Side chain replacements in a nanobody against an acyl carrier protein

The starting design is a nanobody that lays all three CDRs against a mostly helical patch of an acyl carrier protein from Actinomycetes. All structures and effects here are computed, with no experimental confirmation. Numbering runs sequentially along each chain.

Target: MTSPHTVEHTVLTVLSQILATTADDLRANPVLANYEWDSYSSLEALAQLESDLGIRFDLRAFNAASTVDDVIALAA

Starting design: EVQLVESGGGLVQAGGSLGLSCSASGLTSPIAIYGWYRQAPGKQREFVARIFGSGRTEYADTVKGRFTISRDNAKNTVYLQMNSLKPEDTAVYYCSSLTENFEEYWGQGTLVTVSS

The two are predicted to dock like this:
Amino acid sequence: MTSPHTVEHTVLTVLSQILATTADDLRANPVLANYEWDSYSSLEALAQLESDLGIRFDLRAFNAASTVDDVIALAA
Amino acid sequence: EVQLVESGGGLVQAGGSLGLSCSASGLTSPIAIYGWYRQAPGKQREFVARIFGSGRTEYADTVKGRFTISRDNAKNTVYLQMNSLKPEDTAVYYCSSLTENFEEYWGQGTLVTVSS
């Protein structure tokens, strides 16, 4: 249903908006702790990604995500 | 034990208004996101509205301009004001909460019936 390219694109789009950065910056600097990644921003990202991708995340796994790649893998 | 209890459901004429509320009890951490979802007979549960701790709100396209979500943090309560109701708004409405510790809770649902 959702392709890996579409998942990556959606994750980068949502994260760049919430963290006030660009997709290119996130690709180059994928460690989420380097941004304002706190419980509020991460929960906002979770809610938006669930809506955009039509999925439900494992909440503990999402809370444990440390990189952009972790979030992409959880969404796949 | 955390419990979410919806109230305010009932029968209303098309074009009418109805207010729902949902109270949370037994919380061990603050609620970051409240949401409202609905499920009509024979359909999948769908998103209606959510409100973040910041006060930011999001709505499904089908309800924008007609529904308003709000929260009272002192009462651990979320509200859904539904105006200009249509028969297609008939559904069981569920409140949800997502705590700051990534704990998710759901209410049992309250039935809203909109007659033409």
């Amino acid at each position: 249903m959702t392709s890996p390219h579409t998942v990556e694109h959606t994750v980068l789009t949502v994260l760049s908006q919430i963290l006030a950065t660009t997709a290119d910056d996130l690709r180059a600097n994928p460690v989420l702790a380097n941004y304002e990644w706190d419980s509020y921003s991460s929960l906002e990202a979770l809610a938006q990604l669930e809506s955009d991708l039509g999925i439900r995340f494992d909440l503990r796994a999402f809370n444990a995500a440390s990189t952009v790649d972790d979030v992409i893998a959880l969404a796949a | 034990e955390v419990q979410l209890v919806e109230s305010g459901g009932g029968l209303v004429q098309a074009g009418g208004s109805l207010g729902l509320s949902c109270s949370a009890s037994g919380l061990t951490s603050p609620i970051a996101i409240y949401g409202w979802y609905r499920q009509a007979p024979g359909k999948q549960r769908e998103f209606v509205a959510r409100i973040f701790g910041s006060g930011r709100t999001e709505y499904a396209d089908t309800v924008k301009g007609r529904f308003t979500i709000s929260r009272d943090n002192a009462k651990n309560t979320v509200y859904l004001q539904m105006n200009s109701l249509k028969p297609e708004d008939t559904a069981v409405y569920y409140c949800s909460s997502l705590t700051e510790n990534f704990e998710e809770y759901w209410g049992q649902g309250t039935l809203v019936t909109v007659s033409s």

The binder's I33, L98 and F102 gather around the target's L43, while its R50 and F52 cover target A47. Each chain has an R56: the binder's forms a salt bridge with target E44, and the target's with binder E104.

The first trial is E100→W/F102→L in CDR3. Binder E100 packs against and hydrogen-bonds to target Y40, while F102 touches target S42, L43, L46 and N63. The prediction is that this variant may well bind less tightly than the start. It has no reliable placement, so neither replacement can be singled out.

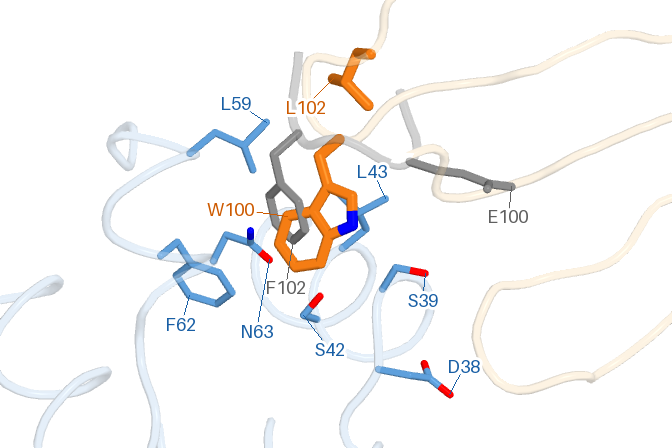
E100→W/F102→L near target S39, L43 and N63, with old side chains gray, new ones orange and target residues blue. In every panel, a dashed line is a polar contact in that particular model; the text follows the consensus of the predictions, so the two can differ.

Next, P30→S/E100→R changes a CDR1 proline with no steady target contact, along with the glutamate on target Y40. Predicted affinity moves downward, and the pose is uncertain. Both losing trials put a large residue at 100, which may be short of room.

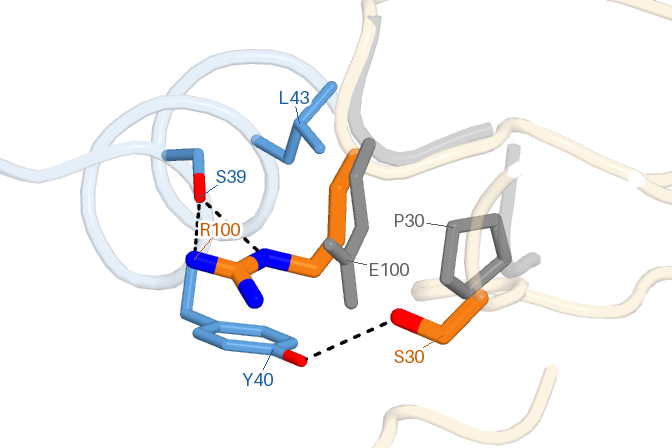
P30→S/E100→R with target S39, Y40 and L43.

In I33→F/T99→N, the old isoleucine rests on target L43 and the threonine only grazes it. According to the prediction, the binder becomes worse at holding the target. No clear pose emerges, though a ring at 33 could plausibly crowd L43.

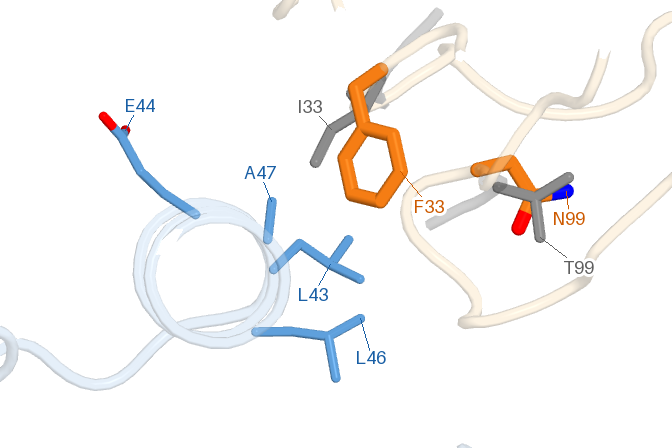
I33→F/T99→N with target L43, E44 and A47.

R50→K/F102→R alters the CDR2 arginine on target A47 and the ring on target L43. This binder is expected to stick less well than the start, and its position is unresolved. Putting a charge against leucine is one possible cost.

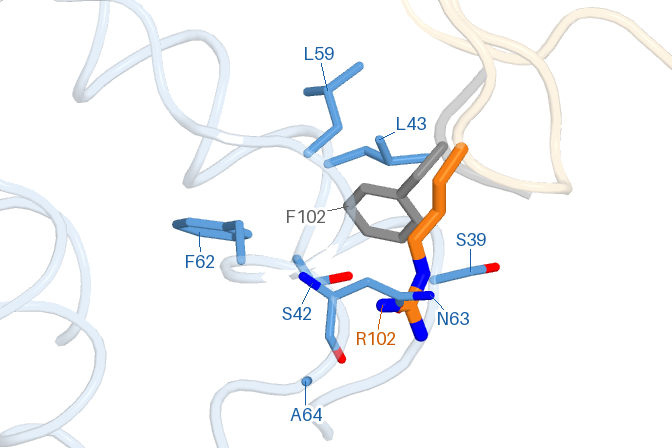
F102→R, laid onto the earlier pose, with target L43, F62 and N63.

R50→M changes only the arginine on target A47. It decreases predicted affinity and leaves no dependable pose. Methionine keeps a long, greasy chain, so the arginine's charged tip probably matters, although the starting contacts don't show why.

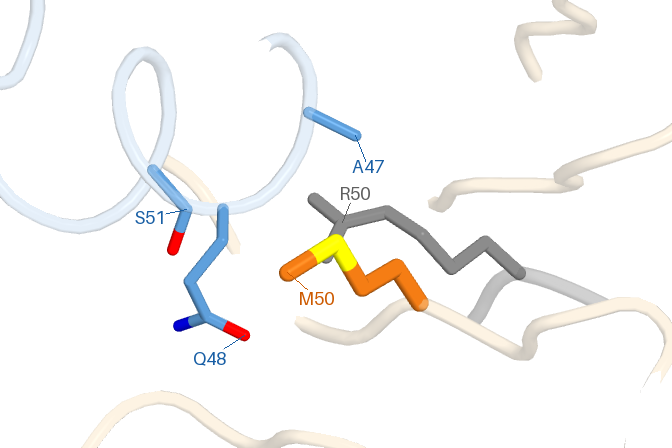
R50→M with target A47, Q48 and S51.

E100→S shortens the residue that hydrogen-bonds to target Y40. Taken alone, it may well bind more tightly in the model, and it becomes the best design so far. Serine just brushes target S39 and L43, while binder F102 trades target S42 and L46 for S39. Since the hydrogen bond proves dispensable, I suspect a small residue lets the loop settle more comfortably.

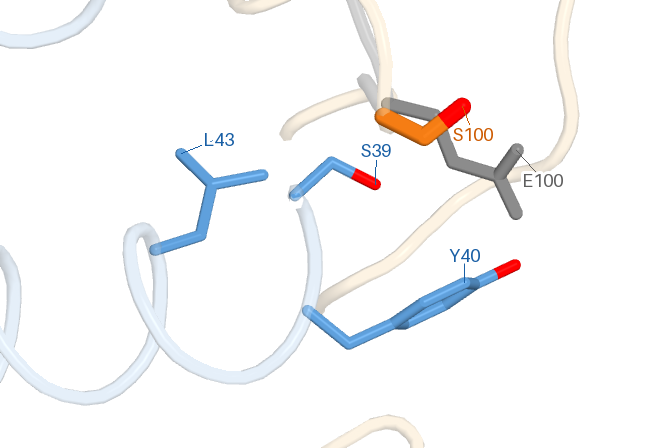
E100→S with target S39, Y40 and L43.

On that background, I33→R/F102→I replaces two residues touching target L43, with F102 also reaching S39 and N63. Predicted affinity drops steeply, and no trustworthy pose remains. Arginine seems a poor neighbor for this nonpolar spot, but the lost ring could also contribute.

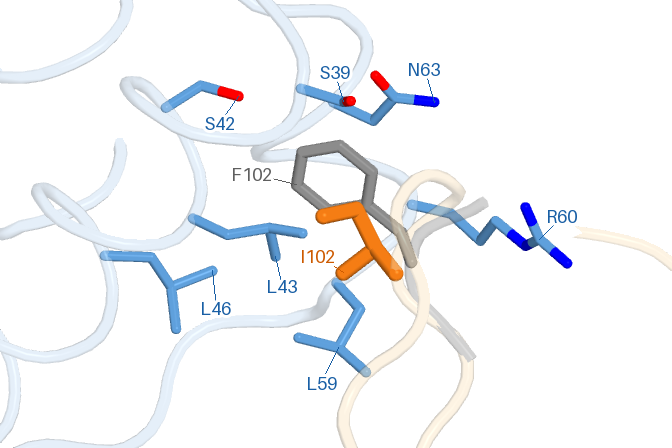
F102→I, laid onto the earlier pose, with target L43, L46 and L59.

I33→L/F102→R revisits the same two contacts with target L43. The prediction makes the binder much worse at holding on, again without a settled pose. As in the previous trial, an arginine replaces a hydrophobic partner of L43, which may explain both results.

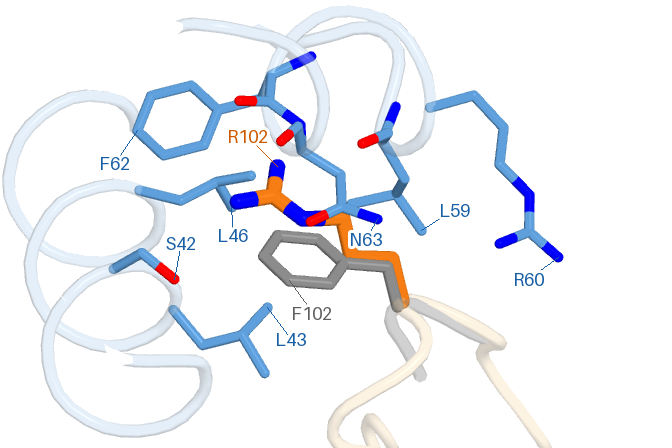
F102→R, laid onto the earlier pose, with target L43, L59 and N63.

In I31→K/F52→Q, the old isoleucine skims target Y40 and the phenylalanine lies against target E44. This variant is expected to stick less well than the best design so far. K31 packs on Y40, Q52 on target A47, and binder R50 gains a salt bridge to target E50. However, binder R56 loses its bridge to E44 and A32 leaves Y40, which may outweigh the gains.

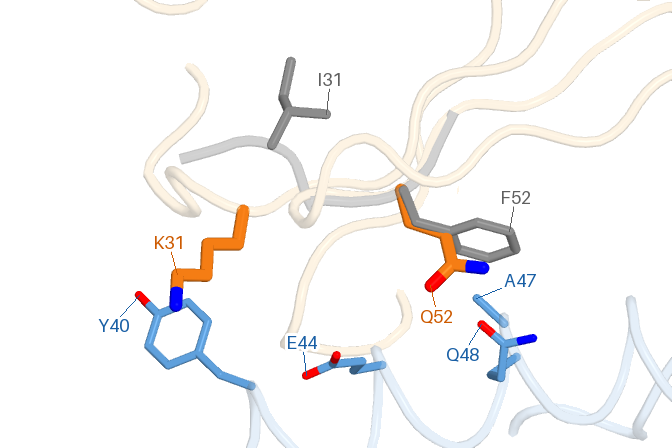
I31→K/F52→Q with target Y40, E44 and A47, the old binder laid onto the new pose.

E58→L/S100→R changes two light contacts, E58 with target Q48 and S100 with target S39 and L43. Computed affinity decreases sharply, and the binder cannot be placed reliably. Bulk at 100 is again a suspect.

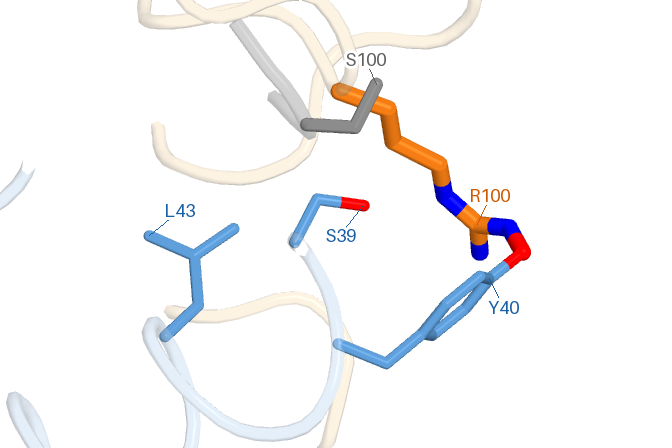
S100→R with target S39, Y40 and L43.

A32→V/E58→L combines the same replacement near target Q48 with one at the CDR1 alanine touching target Y40 and L43. The model suggests tighter binding, and both replacements are kept. V32 holds the same partners with more nonpolar surface, and L58 packs against Q48. Binder Y37, in the framework, now hydrogen-bonds to target R56. Binder R50 bridges to target E50, though it also nears the like charge of target R56. Fuller packing probably helps, and L58 appearing here points to R100 as the previous trial's problem.

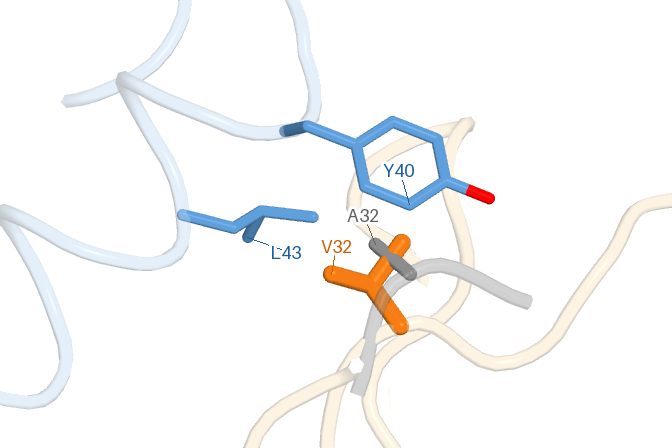
A32→V with target Y40 and L43.

R56→S removes the binder arginine that now forms both a salt bridge with target E44 and a hydrogen bond with Q48. Predicted affinity falls a long way. Serine makes no lasting contact, presumably because it lacks the reach and the charge. As a single replacement, this is good evidence for keeping the arginine.

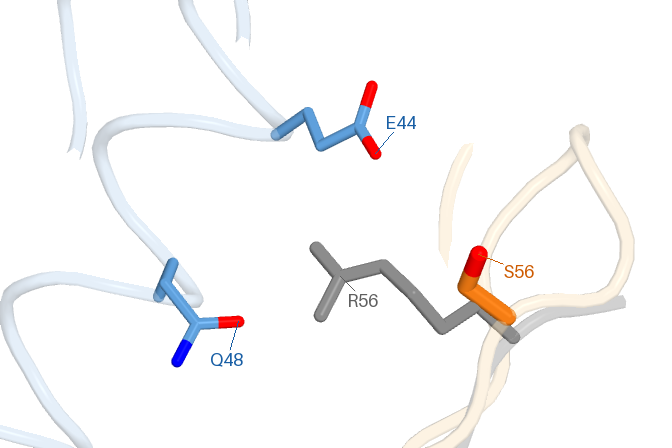
Binder R56→S with target E44 and Q48.

I33→L/R50→F changes the isoleucine on target L43 and the arginine that touches target A47 and pairs with E50. According to the prediction, the hold becomes much worse, with no convincing pose. Phenylalanine cannot form that salt bridge, though L33 may share the blame.

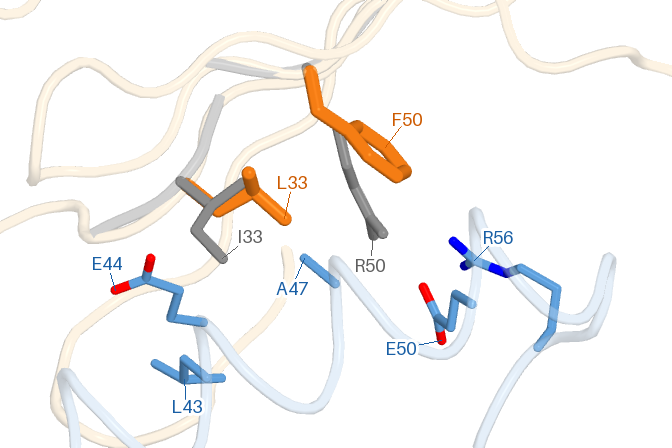
I33→L/R50→F, laid onto the earlier pose, with target L43, A47 and E50.

F52→L/L98→I alters the ring on target E44 and A47 and the CDR3 leucine on target L43 and L59. This binder is predicted to stick far better and becomes the best design so far. Both new residues keep the old partners, while binder S54 gains a hydrogen bond to E44 and L58 extends to A47. A smaller residue at 52 may let CDR2 sit closer, but the two effects can't be separated.

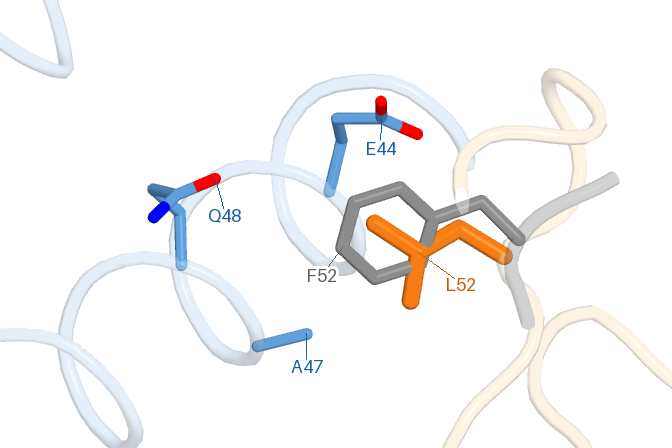
F52→L with target E44, A47 and Q48.

L52→Y/L58→V replaces the leucines on target E44 and A47, and on A47 and Q48, respectively. Modelled affinity decreases greatly. Y52 keeps E44 and hydrogen-bonds to Q48 but leaves A47, and V58 scarcely reaches Q48. The links from binder Y37 to target R56 and from binder R50 to target E50 also vanish. One new hydrogen bond apparently can't make up for all that.

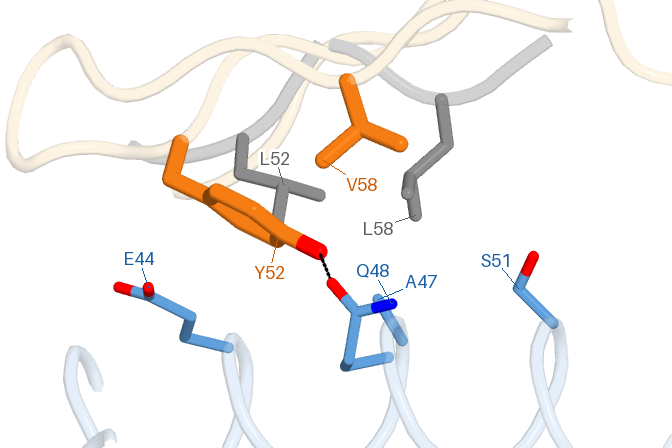
L52→Y/L58→V with target E44, A47 and Q48.

F102→M/E104→W changes the ring on target S39, L43 and N63 and the glutamate paired with target R56. The prediction points to far looser binding, with an undetermined pose. Tryptophan cannot supply the negative charge, and methionine may fill the ring's space poorly.

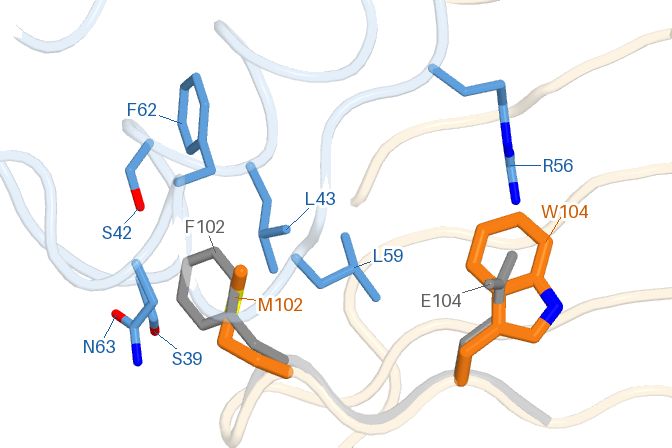
F102→M/E104→W, laid onto the earlier pose, with target L43, R56 and N63.

In L52→P/S54→A, the old leucine covers target E44 and A47, and the serine hydrogen-bonds to E44. Expected affinity moves far downward. The backbone of binder G53, A54 and G55 now hydrogen-bonds to E44, but P52 loses A47 and binder R56 loses its salt bridge. Proline may reshape the loop at the expense of more valuable contacts.

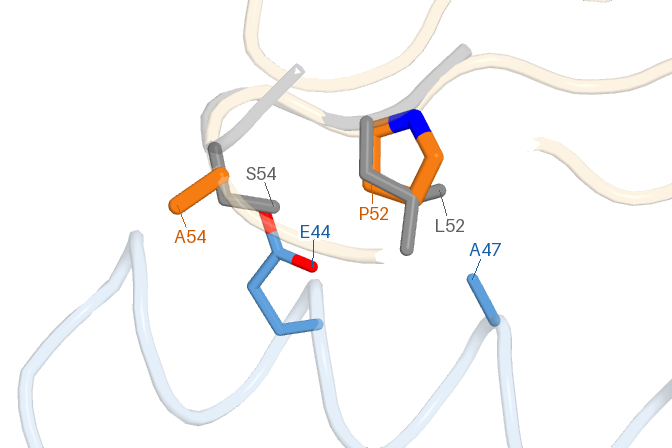
L52→P/S54→A with target E44 and A47.

G53→S/F102→I changes a glycine that grazes target E44 and the ring on target S39, L43 and N63. The binder is predicted to hold less well than the best design so far. S53 packs on target Y40, I102 keeps the ring's partners and adds L59, and binder S100 gains contacts with S39 and Y40. The contacts don't explain this loss.

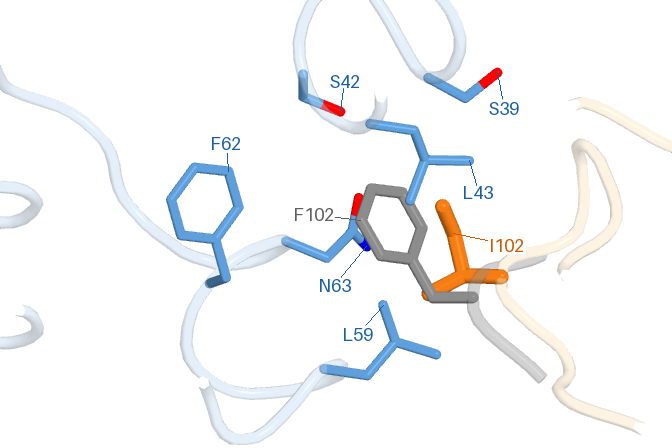
F102→I with target S39, L43, L59 and N63.

The overall best carries A32→V/F52→L/E58→L/L98→I/E100→S. It is predicted to bind far better than the start, with a confidently modelled interface.

Final design: EVQLVESGGGLVQAGGSLGLSCSASGLTSPIVIYGWYRQAPGKQREFVARILGSGRTLYADTVKGRFTISRDNAKNTVYLQMNSLKPEDTAVYYCSSITSNFEEYWGQGTLVTVSS

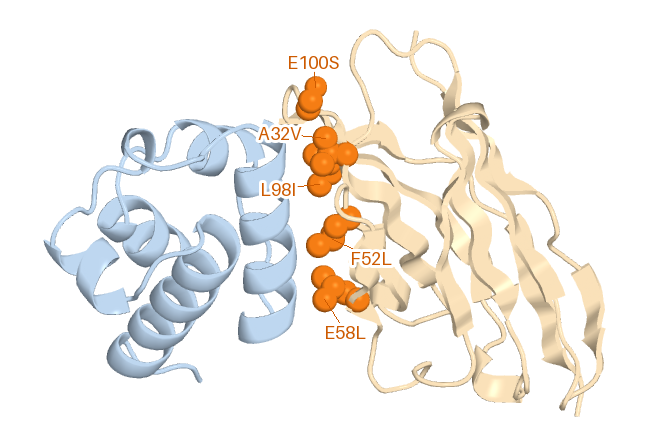
The final complex, target pale blue and binder pale orange, with side chains that differ from the start as orange spheres.

The predictions favor a hydrophobic cluster around target L43, made of binder V32, I33, I98 and F102, with leucines at 52 and 58 covering target A47. Around these, they favor complementary charges: binder R56 against target E44, R50 against target E50, and E104 against target R56. Binder S54 and Y37 add hydrogen bonds, and a small serine suits position 100.

The clearest evidence is for the two arginines and S100, where single replacements were tested. The rest comes from pairs, including every loss involving I33, F102 or E104. On these predictions, avoid bulk at 100, charges at 33 or 102, and trading the salt bridge to target E44 for extra contacts elsewhere.